# Reading a nanobody interface on a flavohemoprotein

The target is a flavohemoprotein from the bacterial order Rhodobacterales, and the sequence used here may represent just one of its domains. Its binding site combines helical surfaces with neighboring loops, offering a mix of hydrophobic, polar and charged side chains.

Target sequence: MSTETNEERLLKESFERLESDFDRFSTYFYDALFVRAPELRELFRDDLAGQGMRFMTTLRELVLNIQDANGDTERLAELGGYHANLGVRAENFAPMEEALVDTLRHTLRDGFTPELEKAWRGAYAKISSAMVRAGGIS

The binder is a nanobody of 114 residues, numbered sequentially rather than by an antibody scheme.

Starting nanobody: DVQLQESGGGLVQAGGSLRLSCAASGSVDDLIEMGWWRQAPGKEREFVARIFITILRSLADSVKGRFTISIDSAENTLALQMNRLKPEDTAVYYCFAFDTKKYWGQGTQVTVSS

Folding the sequences together gives this model.
């Protein structure tokens, strides 16, 4: 018997859709981010050149690993620290939120309901707050 | 810092039910993770159930279908509903929370008699 809430089901289903083409969705996210906040491109230069797209890949891992008995809370601290080392400031998470929503809306089209948007914005708010606090981002 | 206080433990016959509660000193909506761990005598503390970002739930295989985890934002509590209890569920149950640090409650004893 499932004990899932509607919000939980919506988040998991949206990630299943993203999983099938995650590299394209991740690329779209950074493109959308740099349209909204061109000044951030310099901060993410090494991230895009190297292993790339650390925010999107870690977010994927956190959601896919929710079913794992091991806590993934230490990954949030690592992600926060990584972004602090890039020079990301707390205020930069607002355009990142909008880029994530743009990506989901674009990718899911009719499937991107107000309910799903609310669920993702709520999840993002908690995750970004933890990154800022745990990573020492100011 | 977050302070956690468990309640609801006790002695119950096998097949019975208990509901554990964990009161938090700060808003549960500000916590990244809350959950329950347990420790039987002579064993390591083990995972039982958790809620990540107040939305995404995970339960240990040994309790799936029997236990339900929930957050009551109005009461600012985490709950664990434990049904069809077995003697193997006997342990001290600890409330756990995380935001940037790990916080543990003092534990509540659950004893399931055969």
């Amino acid at each position: 018997m499932s004990t899932e809430t509607n919000e939980e089901r919506l988040l998991k289903e949206s990630f299943e859709r993203l999983e099938s083409d995650f590299d394209r969705f991740s690329t779209y996210f950074y493109d959308a981010l740099f349209v909204r906040a061109p000044e951030l491109r310099e901060l993410f230069r090494d991230d895009l050149a190297g292993q790339g797209m650390r925010f999107m890949t870690t977010l994927r891992e956190l959601v896919l690993n929710i079913q794992d008995a091991n806590g993934d809370t230490e990954r949030l601290a690592e992600l926060g620290g990584y972004h602090a080392n890039l020079g990301v400031r707390a205020e930069n998470f607002a355009p990142m939120e909008e880029a994530l929503v743009d990506t989901l809306r674009h990718t899911l089209r009719d499937g991107f309901t107000p309910e799903l948007e609310k669920a993702w914005r709520g999840a993002y708010a908690k995750i970004s707050s933890a990154m800022v606090r745990a990573g020492g981002i100011s | 810092d977050v302070q956690l206080q468990e309640s609801g433990g006790g002695l119950v016959q096998a097949g019975g039910s208990l509901r554990l509660s964990c009161a938090a000193s700060g808003s549960v909506d500000d916590l990244i993770e809350m959950g329950w761990w347990r420790q039987a005598p002579g064993k390591e503390r083990e995972f039982v159930a958790r809620i990540f970002i107040t939305i995404l739930r995970s339960l240990a295989d040994s309790v799936k279908g029997r236990f339900t985890i929930s957050i009551d934002s109005a009461e600012n509590t985490l709950a664990l509903q434990m049904n069809r209890l077995k003697p193997e569920d006997t342990a001290v149950y600890y409330c756990f929370a995380f935001d940037t640090k790990k916080y543990w409650g003092q534990g509540t004893q659950v004893t399931v008699s055969s």

Every structure and every verdict on binding here comes from computation, with nothing measured.

In the starting model, the nanobody's CDR2 loop stretches across the site, meeting target residues that include E8, L11, L76, K126 and I127. CDR1 touches the target's A130, and CDR3 reaches its T73, R133 and A134. Each round makes replacements in the parent, the best design so far, and is judged against it.

## Round 1: T54Y

The CDR2 replacement T54Y is predicted to impair binding severely, so the starting design remains the parent. The binder's T54 rests against the target's K126. With tyrosine, the calculation finds no reliable placement for the nanobody, suggesting that a large ring is hard to fit where a compact polar side chain sat.

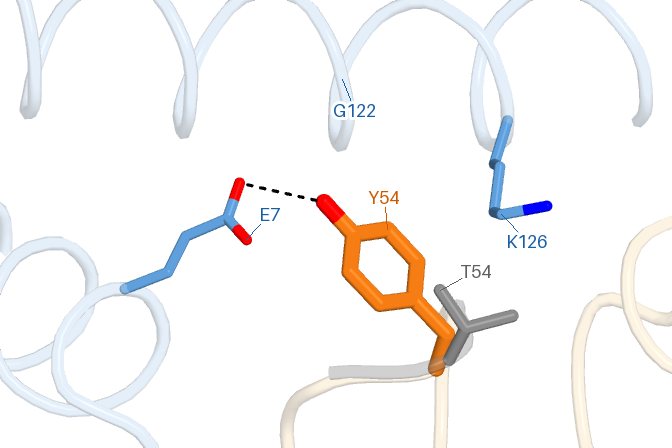
Binder replacement T54Y near target E7, G122 and K126, with the old side chain in gray, the new one in orange and target residues in blue. Only one of the repeated predictions is pictured each time, with dashes for its possible hydrogen bonds; only those that persist from model to model count as bonds in the text.

## Round 2: I53F and L56Y

Together, I53F and L56Y are strongly disfavored by the calculation and are dropped. In the parent's CDR2, I53 lies against target K126 and I127, and L56 against target E8. The variant has no dependable binding geometry. The aromatic rings may crowd the loop, but neither can be blamed individually.

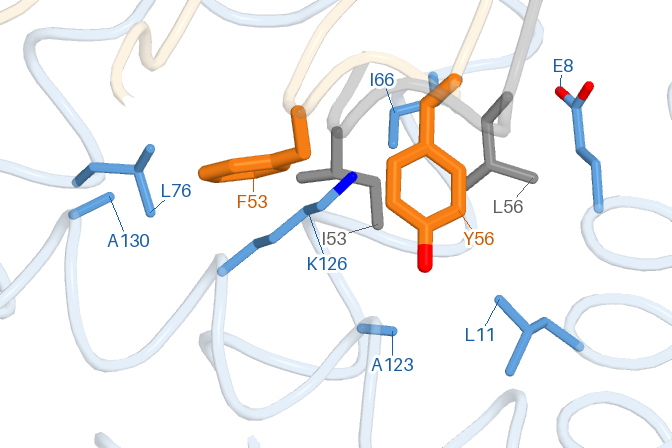
Binder replacements I53F and L56Y, with target E8, L11, I66, L76, A123, K126 and A130.

## Round 3: F52T and L56D

With F52T and L56D, computed binding goes down sharply, and the parent stands. The binder's F52 normally touches target L76, while its L56 meets target E8. No convincing complex emerges for the variant. Threonine offers much less hydrophobic surface, and aspartate brings negative charge near a glutamate; either could be responsible.

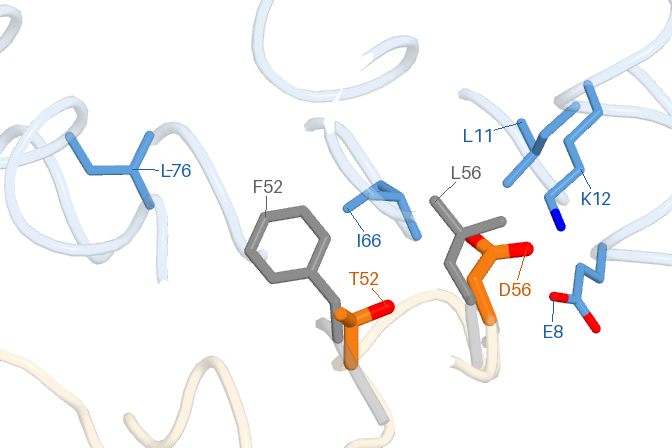
Binder replacements L56D and F52T laid onto the parent's pose, with target E8, L11, K12, I66 and L76.

## Round 4: D99N

D99N, in CDR3, is computed to be highly unfavorable and is discarded. The binder's D99 only grazes target R133, yet the asparagine variant cannot be placed with confidence. Removing a negative charge near arginine may matter, although so faint a contact hardly explains so large an effect.

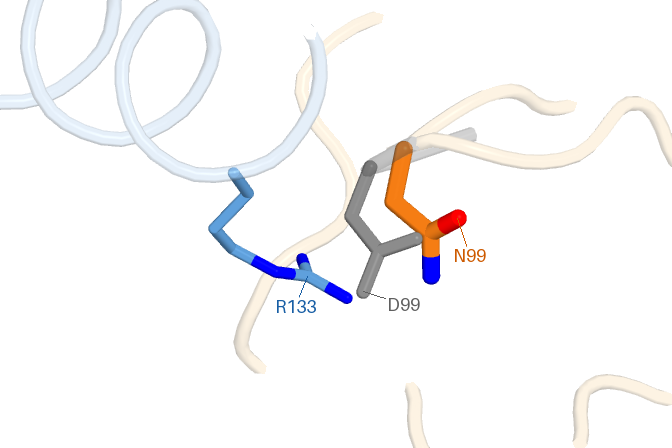
Binder replacement D99N beside target R133.

## Round 5: S58W

S58W leaves computed binding essentially unchanged, and the parent is kept. The binder's S58, in CDR2, touches target Q67. Tryptophan keeps that contact, extends to target K12 and I66, and forms a hydrogen bond with the I66 backbone. Elsewhere, binder F52 reaches target T73, and binder F98 and K102 reach target E74. The position evidently has room, but additional contacts need not mean a better prediction.

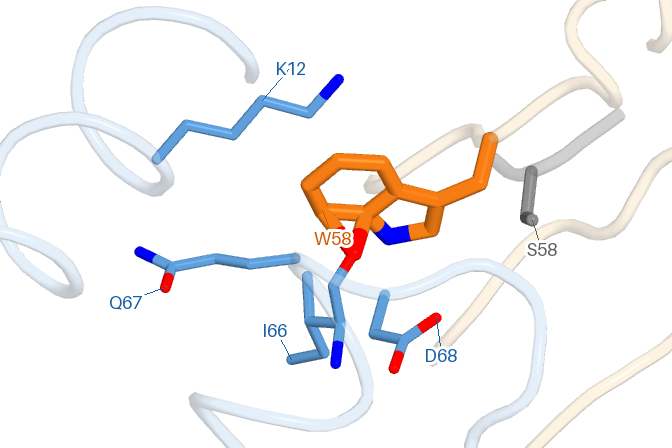
Binder replacement S58W, with target K12, I66, Q67 and D68.

## Round 6: T100Y

The modelled interaction gets weaker with T100Y, which is not retained. In the parent's CDR3, T100 sits against target R133 and A134. The tyrosine variant has no well-defined position on the target, perhaps because its ring prevents a close approach to this helix.

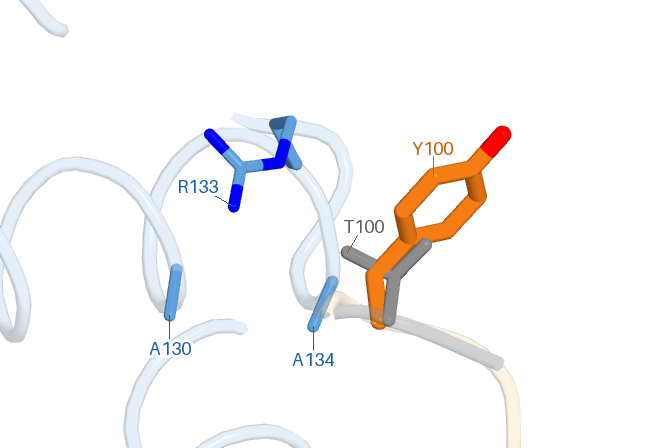
Binder replacement T100Y, with target A130, R133 and A134.

## Round 7: D29Y

D29Y is predicted to impair binding, so the parent is again unchanged. The binder's D29, in CDR1, has no consistent contact with the target, and the variant yields no trustworthy pose. The contacts do not explain this result.

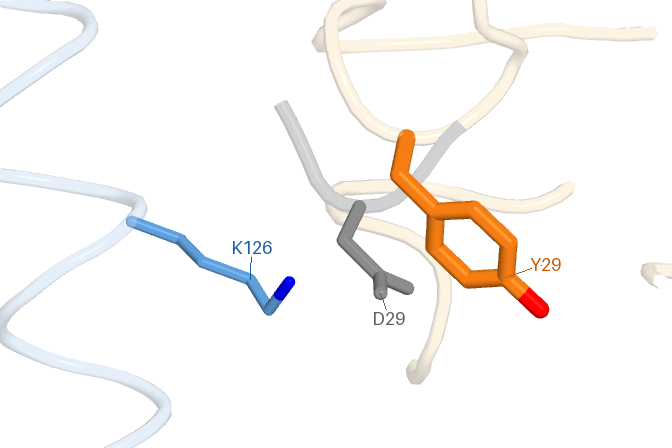
Binder replacement D29Y, shown with target K126.

## Round 8: S58K and F98W

The combination of S58K and F98W is predicted to improve binding and becomes the new parent. Where the binder's S58 simply touched target Q67, K58 donates a hydrogen bond to the Q67 backbone and lies along target N65. In CDR3, W98 keeps the phenylalanine's contact with target T73 and also reaches target A134. Binder R50 gains a hydrogen bond to target N65, while binder E33 now sits near the like-charged target D72.

Lysine's long reach suits an exposed loop backbone, and tryptophan's broader ring can span separate parts of the site. Both are plausible gains, but their shares cannot be separated.

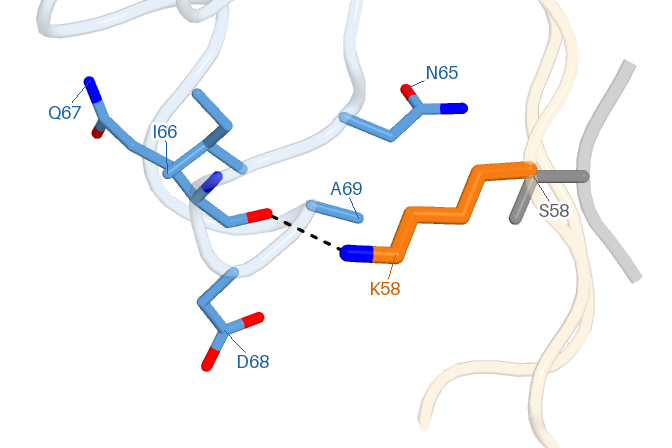
Binder replacement S58K, with target N65, I66, Q67, D68 and A69.

## Round 9: E33L and I53L

Computed binding goes down with E33L and I53L, and the round 8 parent stays. The binder's E33, in CDR1, touches target T73 near D72; L33 meets target I66 instead. Binder L53 keeps the contacts with target K126 and I127, adds A123, and forms a hydrogen bond to K126 through its backbone.

The whole nanobody shifts. Its R50 and L56 find new neighbors, but R50 loses its hydrogen bond to target N65 and its salt bridge with target D72, and binder F52 also leaves D72. Removing an apparent charge clash is not enough in this pair.

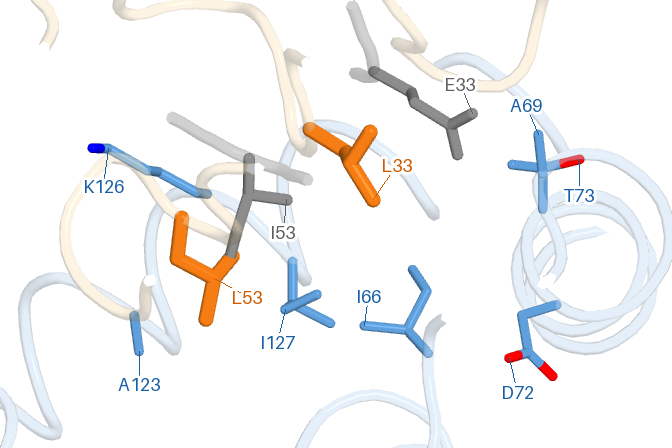
Binder replacements I53L and E33L, with target I66, A69, D72, T73, A123, K126 and I127.

## Round 10: I53V and I55W

Pairing I53V with I55W is computed to be very unfavorable, and neither is carried forward. The parent's I53 meets target K126 and I127, while its I55 nestles among target E7, E8, L11 and A123. The variant fails to settle into a credible complex. Valine could leave a gap and tryptophan could overfill its space, but this round cannot tell which matters.

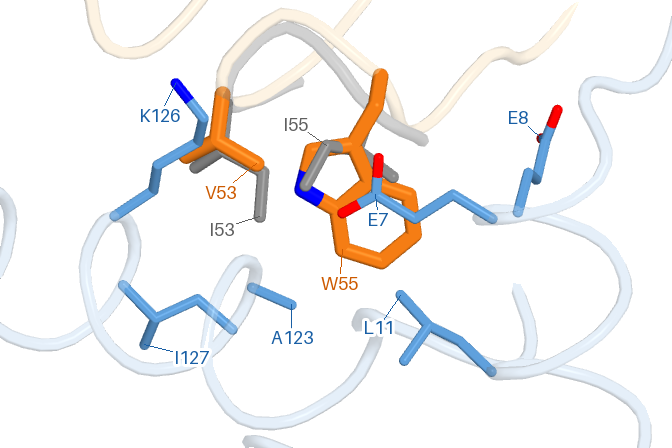
Binder replacements I55W and I53V laid onto the parent's pose, with target E7, E8, L11, A123, K126 and I127.

## Round 11: I55L

With I55L alone, the modelled interaction gets much weaker, and the parent is retained. The binder's I55 fits among target E7, E8, L11 and A123, whereas the leucine variant has no reliable pose. Leucine matches isoleucine in size but branches one carbon farther from the backbone. Shape therefore seems to matter here beyond hydrophobicity, which also fits the preceding round.

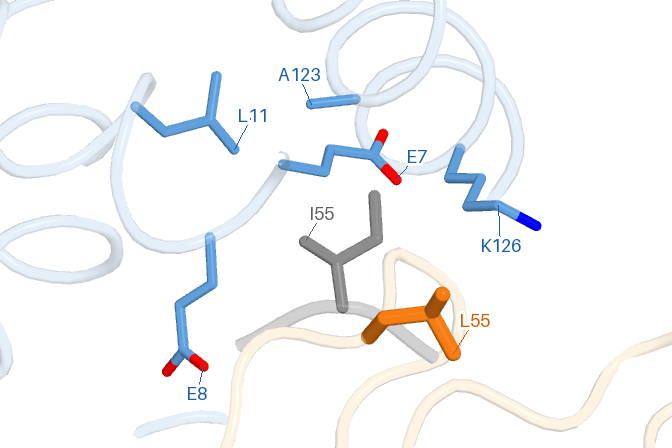
Binder replacement I55L laid onto the parent's pose, with target E7, E8, L11, A123 and K126.

## Round 12: F52L

F52L is strongly favored by the calculation, and this design takes over as parent. The binder's F52 contacts target L62, D72 and L76; L52 keeps the leucines and leaves the aspartate. Binder L56 now reaches target L62, binder K58 adds a hydrogen bond to the backbone of target D68, and binder E33 forms one with target T73 while escaping the charge of D72. Binder R50 gives up its bonds to target N65 and D72.

A smaller, flexible hydrophobic side chain seems to let the surrounding interface settle better. This need not mean that smaller is always better, given the pair containing threonine in round 3.

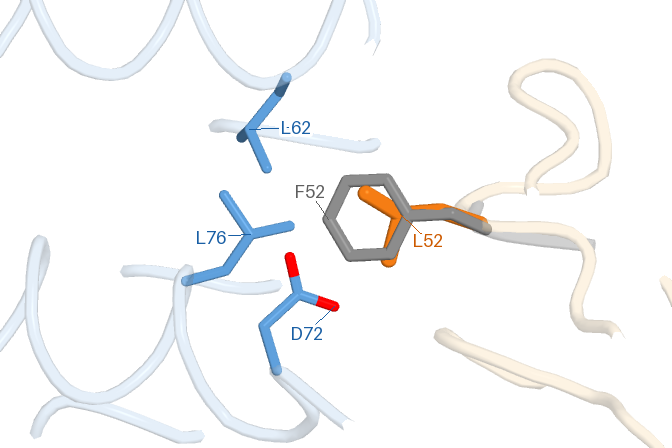
Binder replacement F52L, with target L62, D72 and L76.

## Round 13: E33K

The calculation disfavors E33K, leaving the round 12 parent in place. Binder K33 still touches target T73, but trades the glutamate's hydrogen bond there for one to the backbone of target A69 and a salt bridge with target D72. Binder R50 regains its bonds to target N65 and D72, and binder L52 touches D72.

Meanwhile, binder L52 loses target L62, binder K58 loses its bond to target D68, and binder F96 leaves target T73. Attraction toward D72 apparently draws the interface out of a better arrangement.

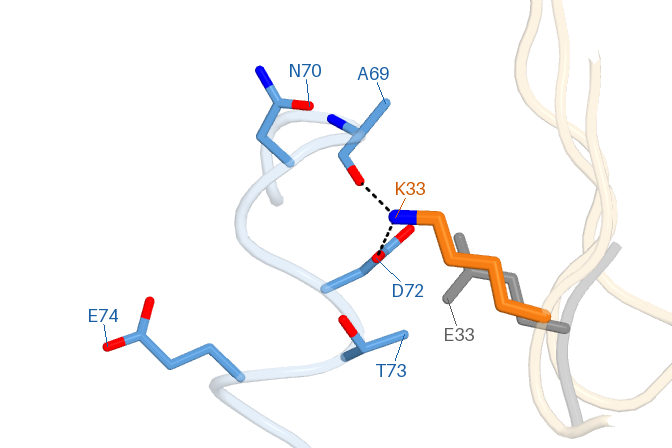
Binder replacement E33K, with target A69, N70, D72, T73 and E74.

## Round 14: D30Y

Computed binding goes down steeply with D30Y, so it is set aside. The binder's D30, in CDR1, only brushes target R133. Y30 lies against that arginine and forms a hydrogen bond to it through its own backbone. However, binder K58 loses its links to target D68 and A69, and binder W98 loses target A134. The local gain seems to cost contacts across the site, and the missing negative charge may also contribute.

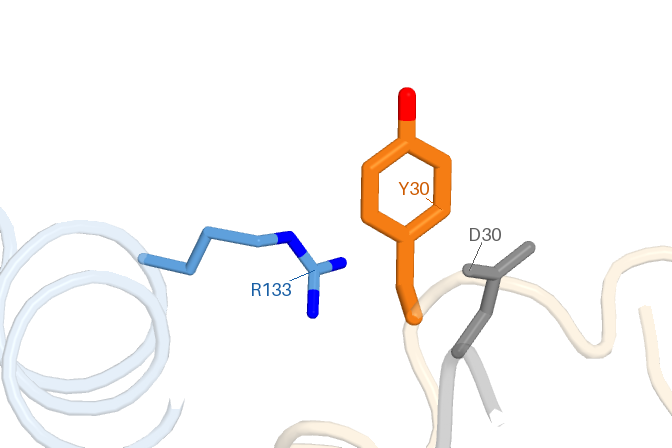
Binder replacement D30Y beside target R133.

## Round 15: I53W and D99E

I53W together with D99E is predicted to impair binding greatly, and the parent stays. Its I53 fits against target A123, K126 and I127, and the backbone of its D99 forms a hydrogen bond with target R133. The variant gives no dependable complex. Tryptophan may be too bulky for that helical surface, though this round alone cannot separate the replacements.

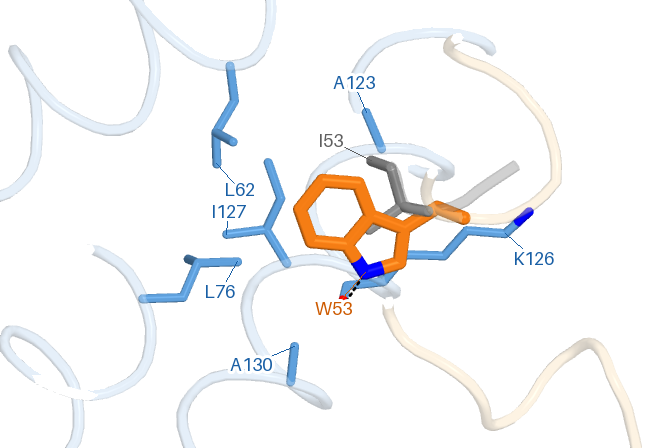
Binder replacement I53W, with target L62, L76, A123, K126, I127 and A130.

## Round 16: D99E

On its own, D99E is computed to be unfavorable and is not adopted. Binder E99 forms a salt bridge with target R133 in place of the backbone hydrogen bond, and binder R50 pairs with target D72 again. As in round 13, binder L52, K58 and F96 lose their contacts with target L62, D68 and T73, respectively.

Since asparagine also fared poorly, both the charge and the short reach of aspartate may matter. The milder loss here implies that I53W added to the damage in round 15.

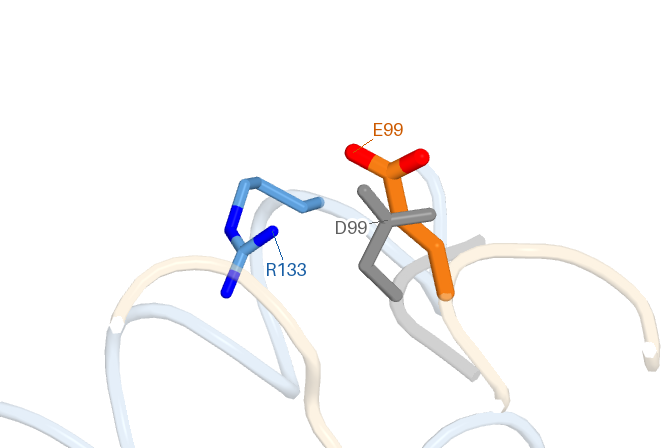
Binder replacement D99E beside target R133.

## Round 17: L56R

The modelled interaction gets far weaker with L56R, which is rejected. The parent's L56 lies against target L62 and V63, and the arginine variant cannot be positioned reliably. A charged group is probably a poor match for this hydrophobic patch. The earlier pairs containing tyrosine or aspartate here are consistent with a preference for leucine.

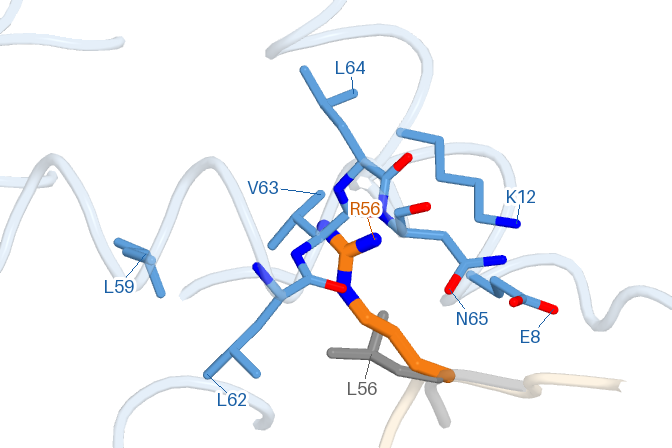
Binder replacement L56R laid onto the parent's pose, with target E8, K12, L59, L62, V63, L64 and N65.

## Round 18: I32L

I32L is heavily disfavored by the calculation, and the parent holds. In CDR1, the binder's I32 touches target A130 and R133, but L32 keeps only A130. Farther away, binder L52 loses target L62, and binder K58 loses its bond to target D68. As at binder position 55, altered branching seems enough to disturb the fit.

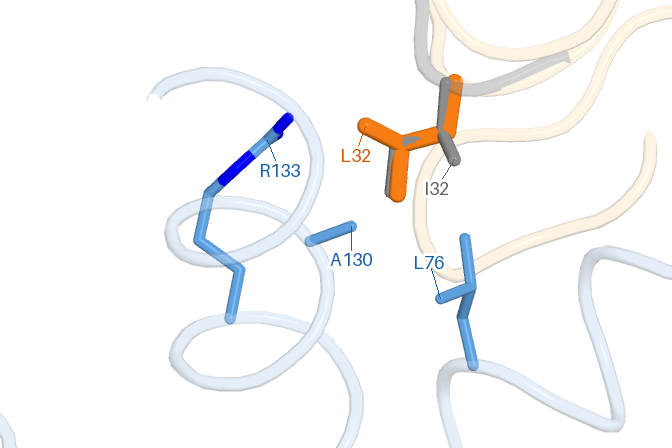
Binder replacement I32L, with target L76, A130 and R133.

## What this target wants from a binder

The best design overall is the round 12 parent, carrying F52L, S58K and F98W. It is predicted to bind far more strongly than the starting nanobody, and its interface is modelled with confidence.

Final nanobody: DVQLQESGGGLVQAGGSLRLSCAASGSVDDLIEMGWWRQAPGKEREFVARILITILRKLADSVKGRFTISIDSAENTLALQMNRLKPEDTAVYYCFAWDTKKYWGQGTQVTVSS

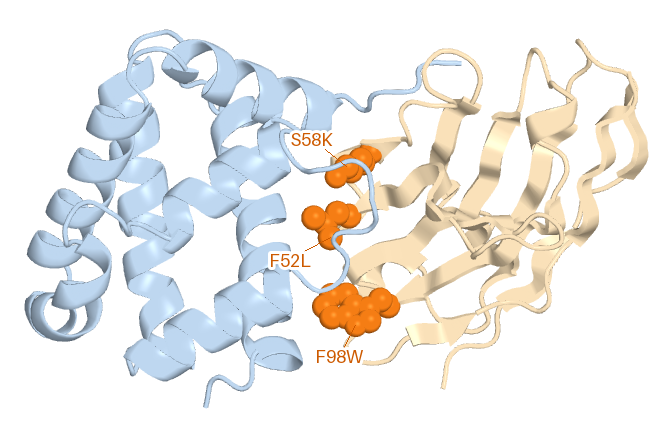
The final complex, with the target in pale blue, the binder in pale orange and side chains that differ from the start as orange spheres.

The predictions favor a closely fitted, aliphatic CDR2. Binder L52 and L56 cover the target patch formed by L62, V63 and L76. Binder I53 meets target A123, K126 and I127, and binder I55 meets target E7, E8 and A123. Isoleucine's particular shape is preferred at binder position 55, and also at 32, against target A130 and R133.

Polar contacts surround this core. Binder T54 and E33 form hydrogen bonds with target K126 and T73, and binder K58 with the backbone of target Q67 and D68. Binder R57 and K102 form salt bridges with target E8 and E74, though neither position was varied. In CDR3, the broad W98, favored jointly with K58, spans target T73, E74, A77 and A134, while the short D99 and T100 suit target R133 and A134.

The predictions argue against tyrosine at binder positions 29, 30, 54 and 100, against extra bulk at 53, and against charge at 56. They also warn against seeking salt bridges for their own sake: new ones to target D72 or R133 accompany weaker computed binding when the fit to target L62 and the D68 backbone is lost.